# A minibinder for 5-carboxymethyl-2-hydroxymuconate Delta-isomerase

Target, the isomerase from Alphaproteobacteria: MPHFVIEYSREVENQADMVDIMDVTFQAGLDSGIMNAKDIKVRARPYDFFKLVEDGQTFLHVTVFLLDGRTDEVKENLALLLRERLAEKLPSVSSVSIDICDMNRTAYKKRVLEG

Starting binder, 94 residues: SIKILGKFKYTIDIDKDGVKNLVEFKEFKKIIKKVSKATGLEIEPELDPEDEDDYILTLKTKNSKGDKFLTANVSYDKKKKQAEISIVYFEKLR

The site on the target included a helical face from Glu73 to Arg85, a stretch from Asp31 to Lys38, the segment from Leu67 to Thr71, and the loop residues Arg105 and Lys109. The binder met it mainly through strands. All structures and binding effects here were computed, not measured. Below, residues belong to the binder unless marked as the target's.

Variant 1. The first changes were I2Q+E50F+A72N. Ile2 had contacted target Asn77, Leu80 and Glu84, Glu50 had formed a salt bridge with target Arg105, and Ala72 had grazed target Gly33 and Ile34. All told, the variant was predicted to bind more weakly than the start. Asn72 gained a backbone hydrogen bond to target Gly33, but Gln2 kept only target Leu80, and Phe50 could not pair with a charge. These losses probably outweighed the gain.

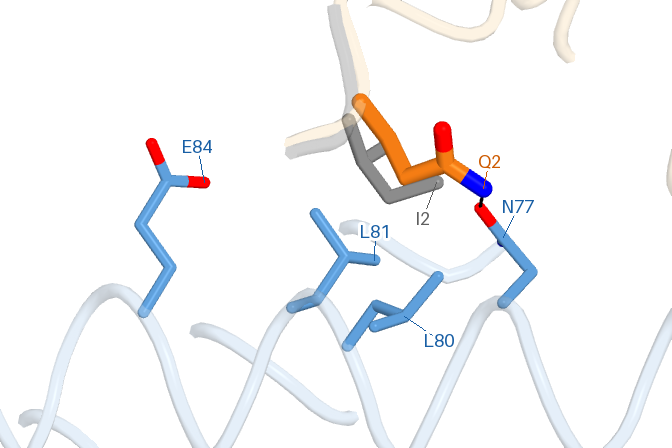
I2Q with target Asn77, Leu80, Leu81 and Glu84, showing the old side chain in gray, the new in orange and the target in blue. The close-ups each come from a single predicted structure, whose polar contacts are dashed; the description keeps to bonds found in a majority of the models.

Variant 2. F69E replaced a ring resting on target Glu73 and Asn77. This binder was expected to bind far less avidly than the start. It could not be placed reliably, but burying a carboxylate beside target Glu73 would plausibly trade packing for repulsion.

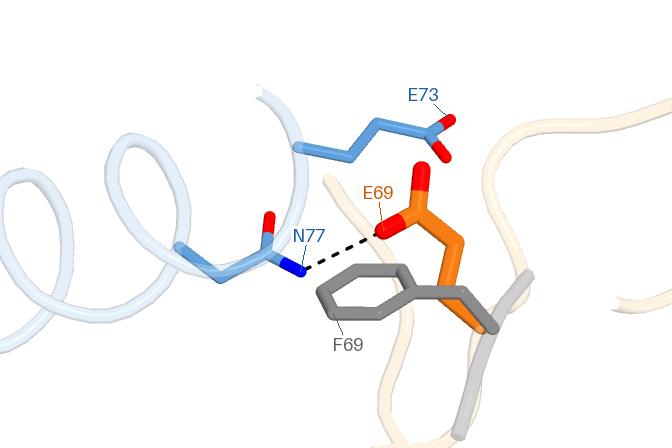
F69E with target Glu73 and Asn77.

Variant 3. E50D+A72G+S86T shortened the acid paired with target Arg105 and altered residues that brushed target Gly33. The variant was expected to surpass the start, and became the current lead. Asp50 formed salt bridges with target Arg70 and Arg105, plus a backbone hydrogen bond to the latter, while Gly72 and Thr86 stayed peripheral. The shorter acid may have suited this basic patch, although its effect was not isolated.

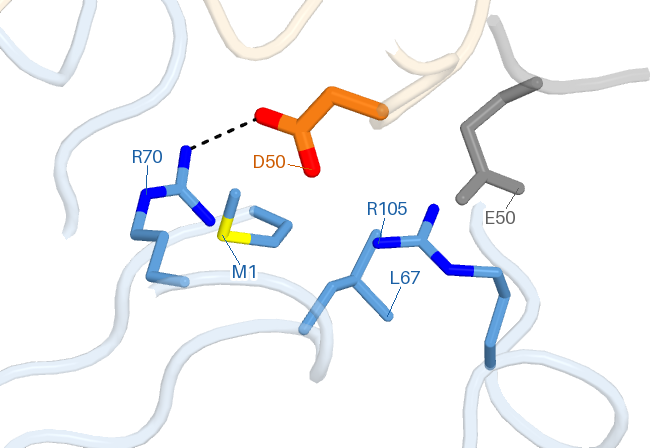
E50D with target Met1, Leu67, Arg70 and Arg105, the earlier binder overlaid on the variant's pose.

Variant 4. T58E changed a residue that only skimmed target Thr71. It disfavored predicted binding and was dropped. Glu58 made equally little contact, so the local picture offered no explanation, though elsewhere Asp51 came near the like-charged target Asp39.

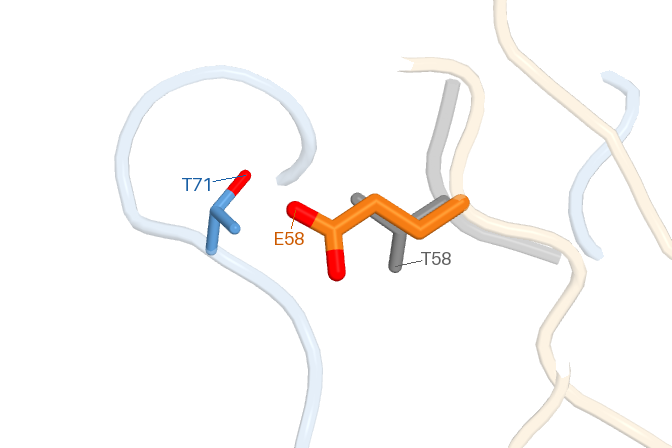
T58E with target Thr71.

Variant 5. In I2R+D17E+P49S+R94N, Ile2 had contacted target Leu80 and Glu84, Pro49 had made a backbone hydrogen bond to target Arg105, and the others had no lasting contacts. Overall, the variant was predicted to bind more strongly, and became the current lead. Arg2 formed a salt bridge with target Glu76, hydrogen-bonded to target Asn77 and packed against target Asn77 and Leu80. Ser49 kept the backbone bond, while Glu17 and Asn94 stayed unengaged. Arginine, with its nonpolar stem and charged tip, seemed the likeliest contributor, but this variant could not establish that.

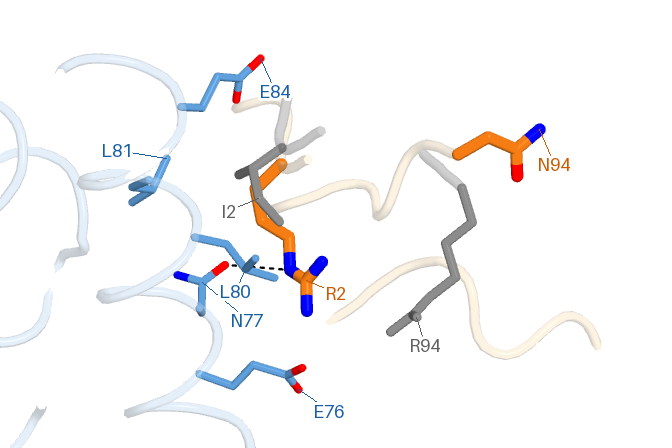
I2R and R94N with target Glu76, Asn77, Leu80, Leu81 and Glu84.

Variant 6. F69L swapped the ring on target Glu73 and Asn77 for a smaller hydrophobic group. The binder was expected to bind more avidly than the current lead, and replaced it. Leu69 kept the same partners, and Asp48 regained a salt bridge with target Arg105. Leucine perhaps fitted the helix more comfortably while remaining nonpolar.

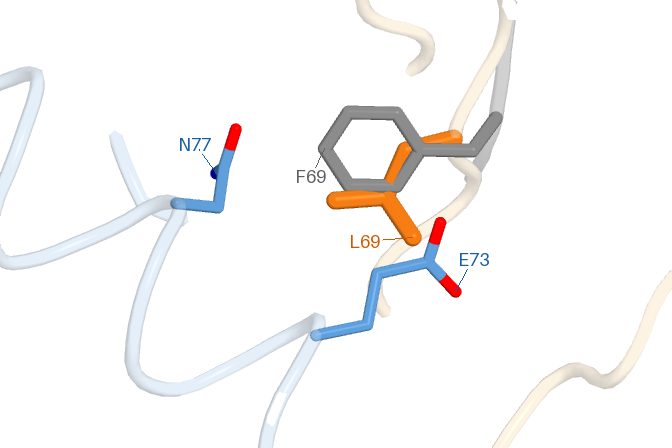
F69L with target Glu73 and Asn77.

Variant 7. Next came D50S+I56M+F90L. In the current lead, Asp50 lay against target Arg105, Ile56 against target Gly69 and Arg70, and Phe90 against target Ser32, Asn77 and Leu81. The variant was expected to fall far short of that lead. Met56 additionally reached target Leu67, but Ser50 hardly met target Arg105 and Leu90 retained only target Asn77. Losing the ring, the acid or both may have been responsible.

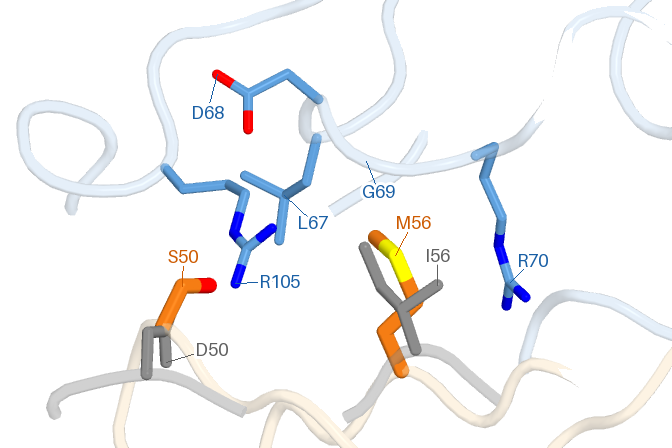
I56M and D50S with target Leu67, Asp68, Gly69, Arg70 and Arg105.

Variant 8. R2K kept the positive charge of a residue engaging target Glu76, Asn77, Leu80 and Leu81. The change disfavored modelled binding. Lys2 held no stable contact, suggesting that charge alone was insufficient and that arginine's longer reach and flat, hydrogen-bonding guanidinium group mattered.

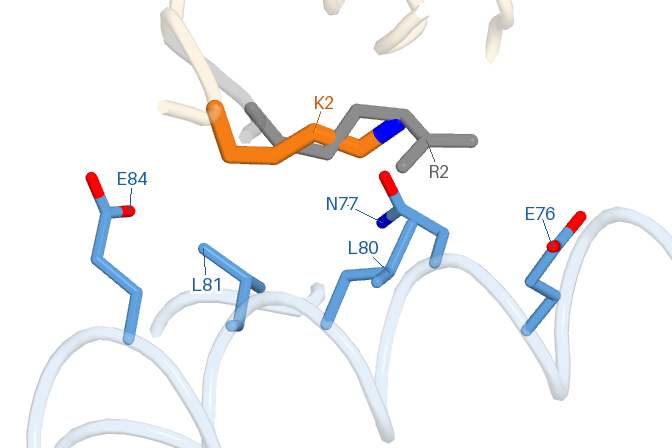
R2K with target Glu76, Asn77, Leu80, Leu81 and Glu84.

Variant 9. S1R+R2Y+D51E replaced Ser1, hydrogen-bonded to target Glu84, along with Arg2 on the target helix and the unengaged Asp51. Taken together, the changes weakened predicted binding. Arg1 only grazed the target and Glu51 stayed free. Tyr2 packed against target Asn77 and Leu80 without pairing with target Glu76, and Lys92 lost its salt bridge to target Glu73. Packing apparently could not make up for the missing polar contacts.

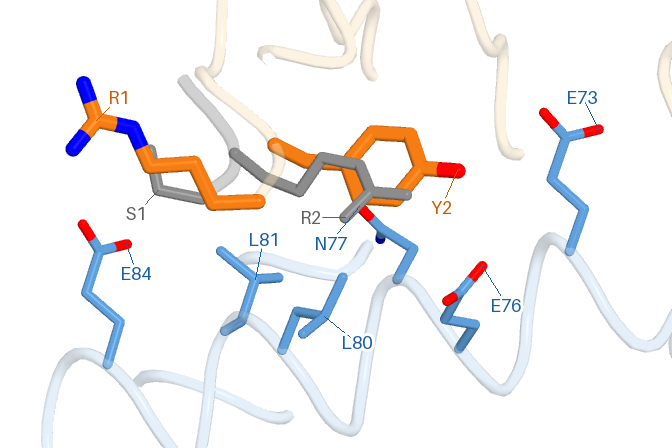
R2Y and S1R with target Glu73, Glu76, Asn77, Leu80, Leu81 and Glu84.

Variant 10. Before D48P+L69S+V74I+S75R, Asp48 had paired with target Arg105, Leu69 had covered target Glu73 and Asn77, and Val74 and Ser75 had brushed target Asn36. This binder was expected to bind much less avidly than the current lead. No trustworthy arrangement emerged. Proline can disrupt a strand and serine offers little packing surface, but neither could be singled out.

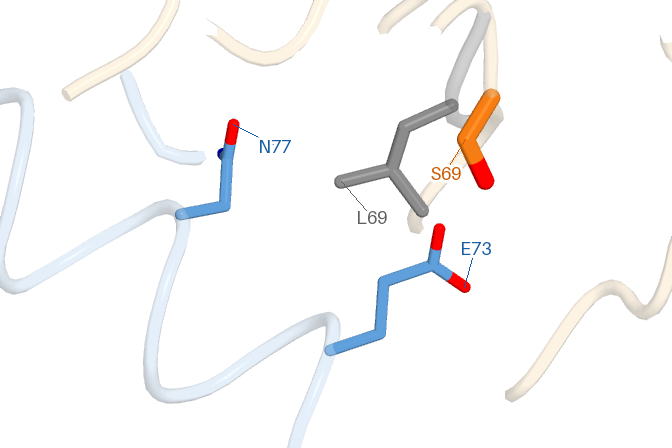
L69S with target Glu73 and Asn77, the variant overlaid on the earlier design's pose.

Variant 11. K7R+E44T+D50K+L69F altered Lys7, paired with target Asp31, the unengaged Glu44, Asp50 beside target Arg105, and Leu69 on the target helix. The variant was predicted to fall short of the current lead. Arg7 and Phe69 kept their predecessors' partners, while Thr44 and Lys50 had no lasting ones. Target Arg105 may have repelled Lys50, and restoring Phe69 undid an earlier gain.

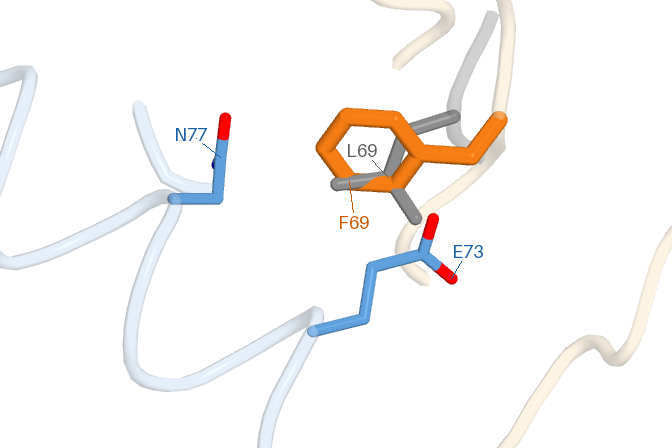
L69F with target Glu73 and Asn77.

Variant 12. R2V+D48S+T71L+S75Y replaced the partners of target Glu76 and Arg105, the peripheral Ser75, and Thr71, which had hydrogen-bonded to the backbone of target Ser32 and rested on target Ile34. The combination strongly disfavored computed binding. The binder's placement was too uncertain to assign contacts. Valine and serine cannot form salt bridges and leucine lacks threonine's hydroxyl, so several anchors probably went at once.

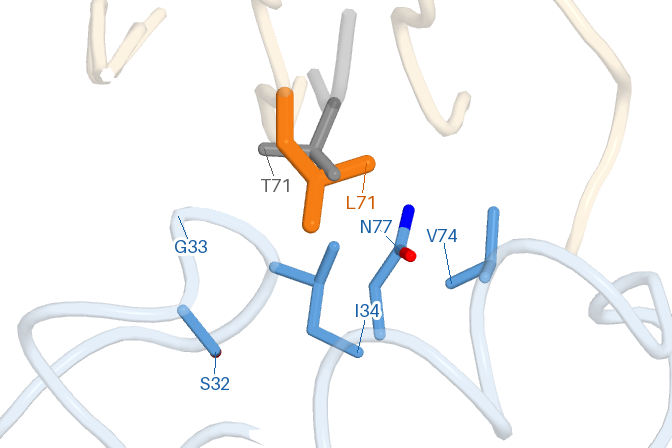
T71L with target Ser32, Gly33, Ile34, Val74 and Asn77.

Variant 13. D48E+L69F+F90H changed the acid paired with target Arg105, the leucine on target Glu73 and Asn77, and the ring spanning target Ser32, Asn77 and Leu81. All told, predicted binding was far weaker. Glu48 preserved the salt bridge, but Phe69 kept only target Asn77, His90 made glancing contacts, and Arg2 lost its pairing with target Glu76. As in variant 7, diminished packing at position 90 was a plausible but unisolated cause.

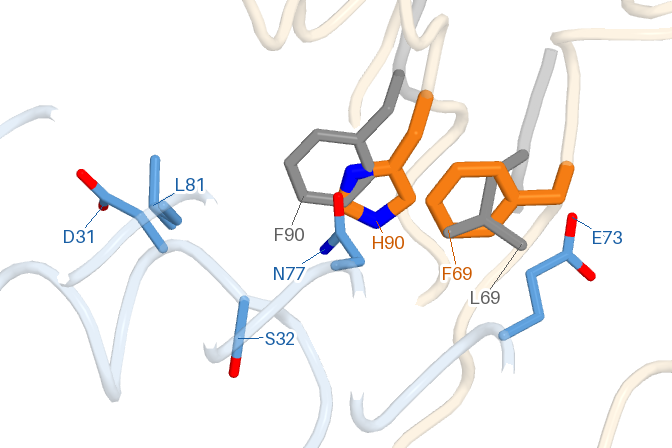
F90H and L69F with target Asp31, Ser32, Glu73, Asn77 and Leu81.

Variant 14. R2E+D51E+K92L replaced Arg2 and Lys92, paired respectively with target Glu76 and Glu73, and the unengaged Asp51. The binder was expected to bind less avidly than the current lead. Glu2 touched only target Leu81, Glu51 remained free and Leu92 scarcely met the helix. This acidic face seemed to prefer positive partners.

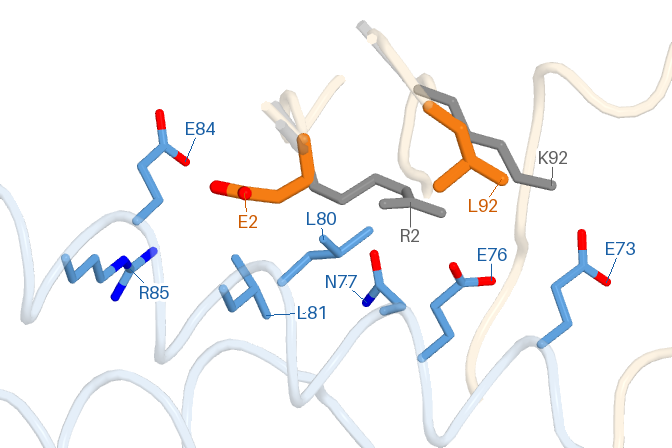
R2E and K92L with target Glu73, Glu76, Asn77, Leu80, Leu81, Glu84 and Arg85.

Variant 15. S49P restored proline where serine had lightly touched target Arg105. The variant was expected to roughly equal the current lead, which was retained. Pro49 and Asp50 made backbone hydrogen bonds to target Arg105, and Asp50 paired with target Arg70, but Asp48 and Glu52 lost their salt bridges. The exchanges apparently cancelled out.

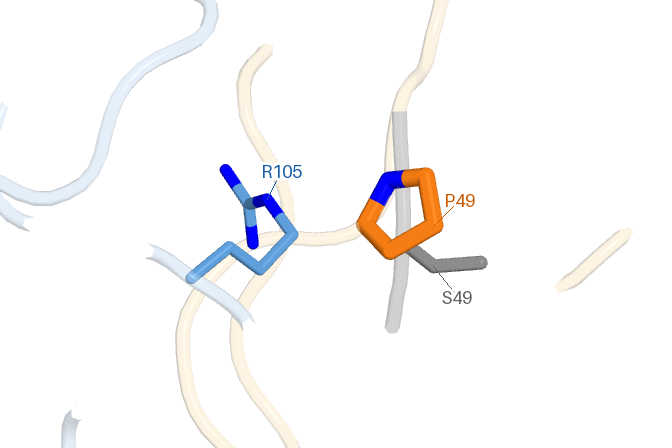
S49P with target Arg105.

Variant 16. In E52F+S75R+K92R, Glu52 had paired with target Lys109, Ser75 had skimmed target Asn36 and Lys38, and Lys92 had paired with target Glu73. These changes greatly disfavored predicted binding. Arg92 kept its salt bridge, but Phe52 had no stable partner. Arg75 paired with target Asp39 while pressing near the positive target Lys38. That repulsion and the loss of Glu52 may both have contributed.

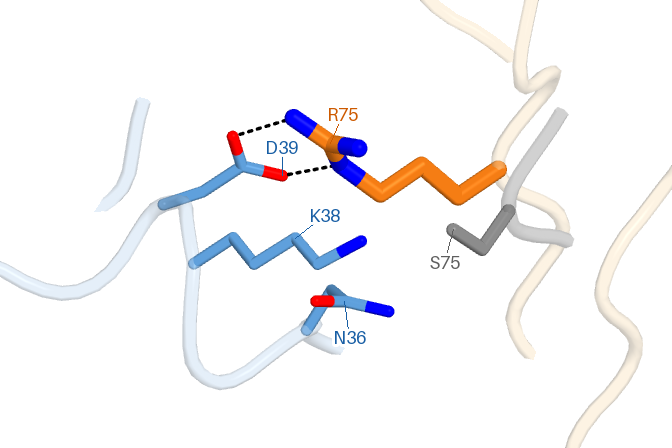
S75R with target Asn36, Lys38 and Asp39.

The best design was variant 6, predicted to bind far better than the start. It carried I2R+D17E+P49S+E50D+F69L+A72G+S86T+R94N.

Final binder: SRKILGKFKYTIDIDKEGVKNLVEFKEFKKIIKKVSKATGLEIEPELDSDDEDDYILTLKTKNSKGDKLLTGNVSYDKKKKQAEITIVYFEKLN

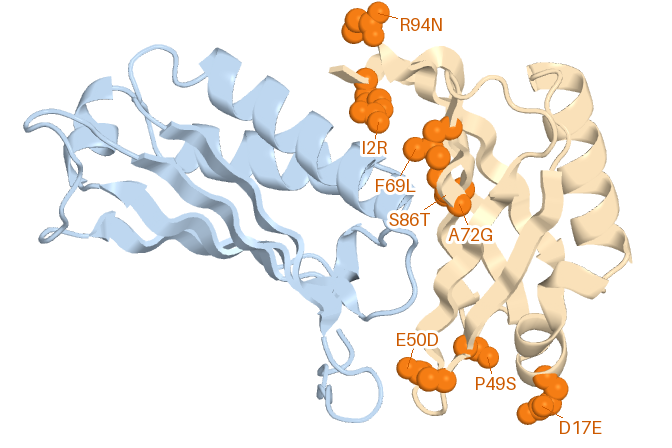
The whole final complex, with the target in pale blue, the binder in pale orange and side chains differing from the start as orange spheres.

Against the target's acidic helix, the predictions favored positive charge combined with hydrophobic packing. The clearest evidence came from single changes: arginine over lysine at binder position 2, and leucine over phenylalanine, with glutamate far behind, at 69. Combined changes suggested keeping a large nonpolar ring at 90 and a positive side chain at 92.

Elsewhere, the predictions more tentatively favored acids at 48, 50 and 52, facing target Arg105 and Lys109, and a small hydrogen-bonding threonine at 71. Lys7, Ile56, Asn73 and Val88 also supported the modelled interface but were never changed alone, while position 49 accepted serine or proline. The changes to avoid were polar residues at 69, smaller or more polar ones at 90, hydrophobic replacements for salt-bridging residues, and charges placed beside like charges on the target.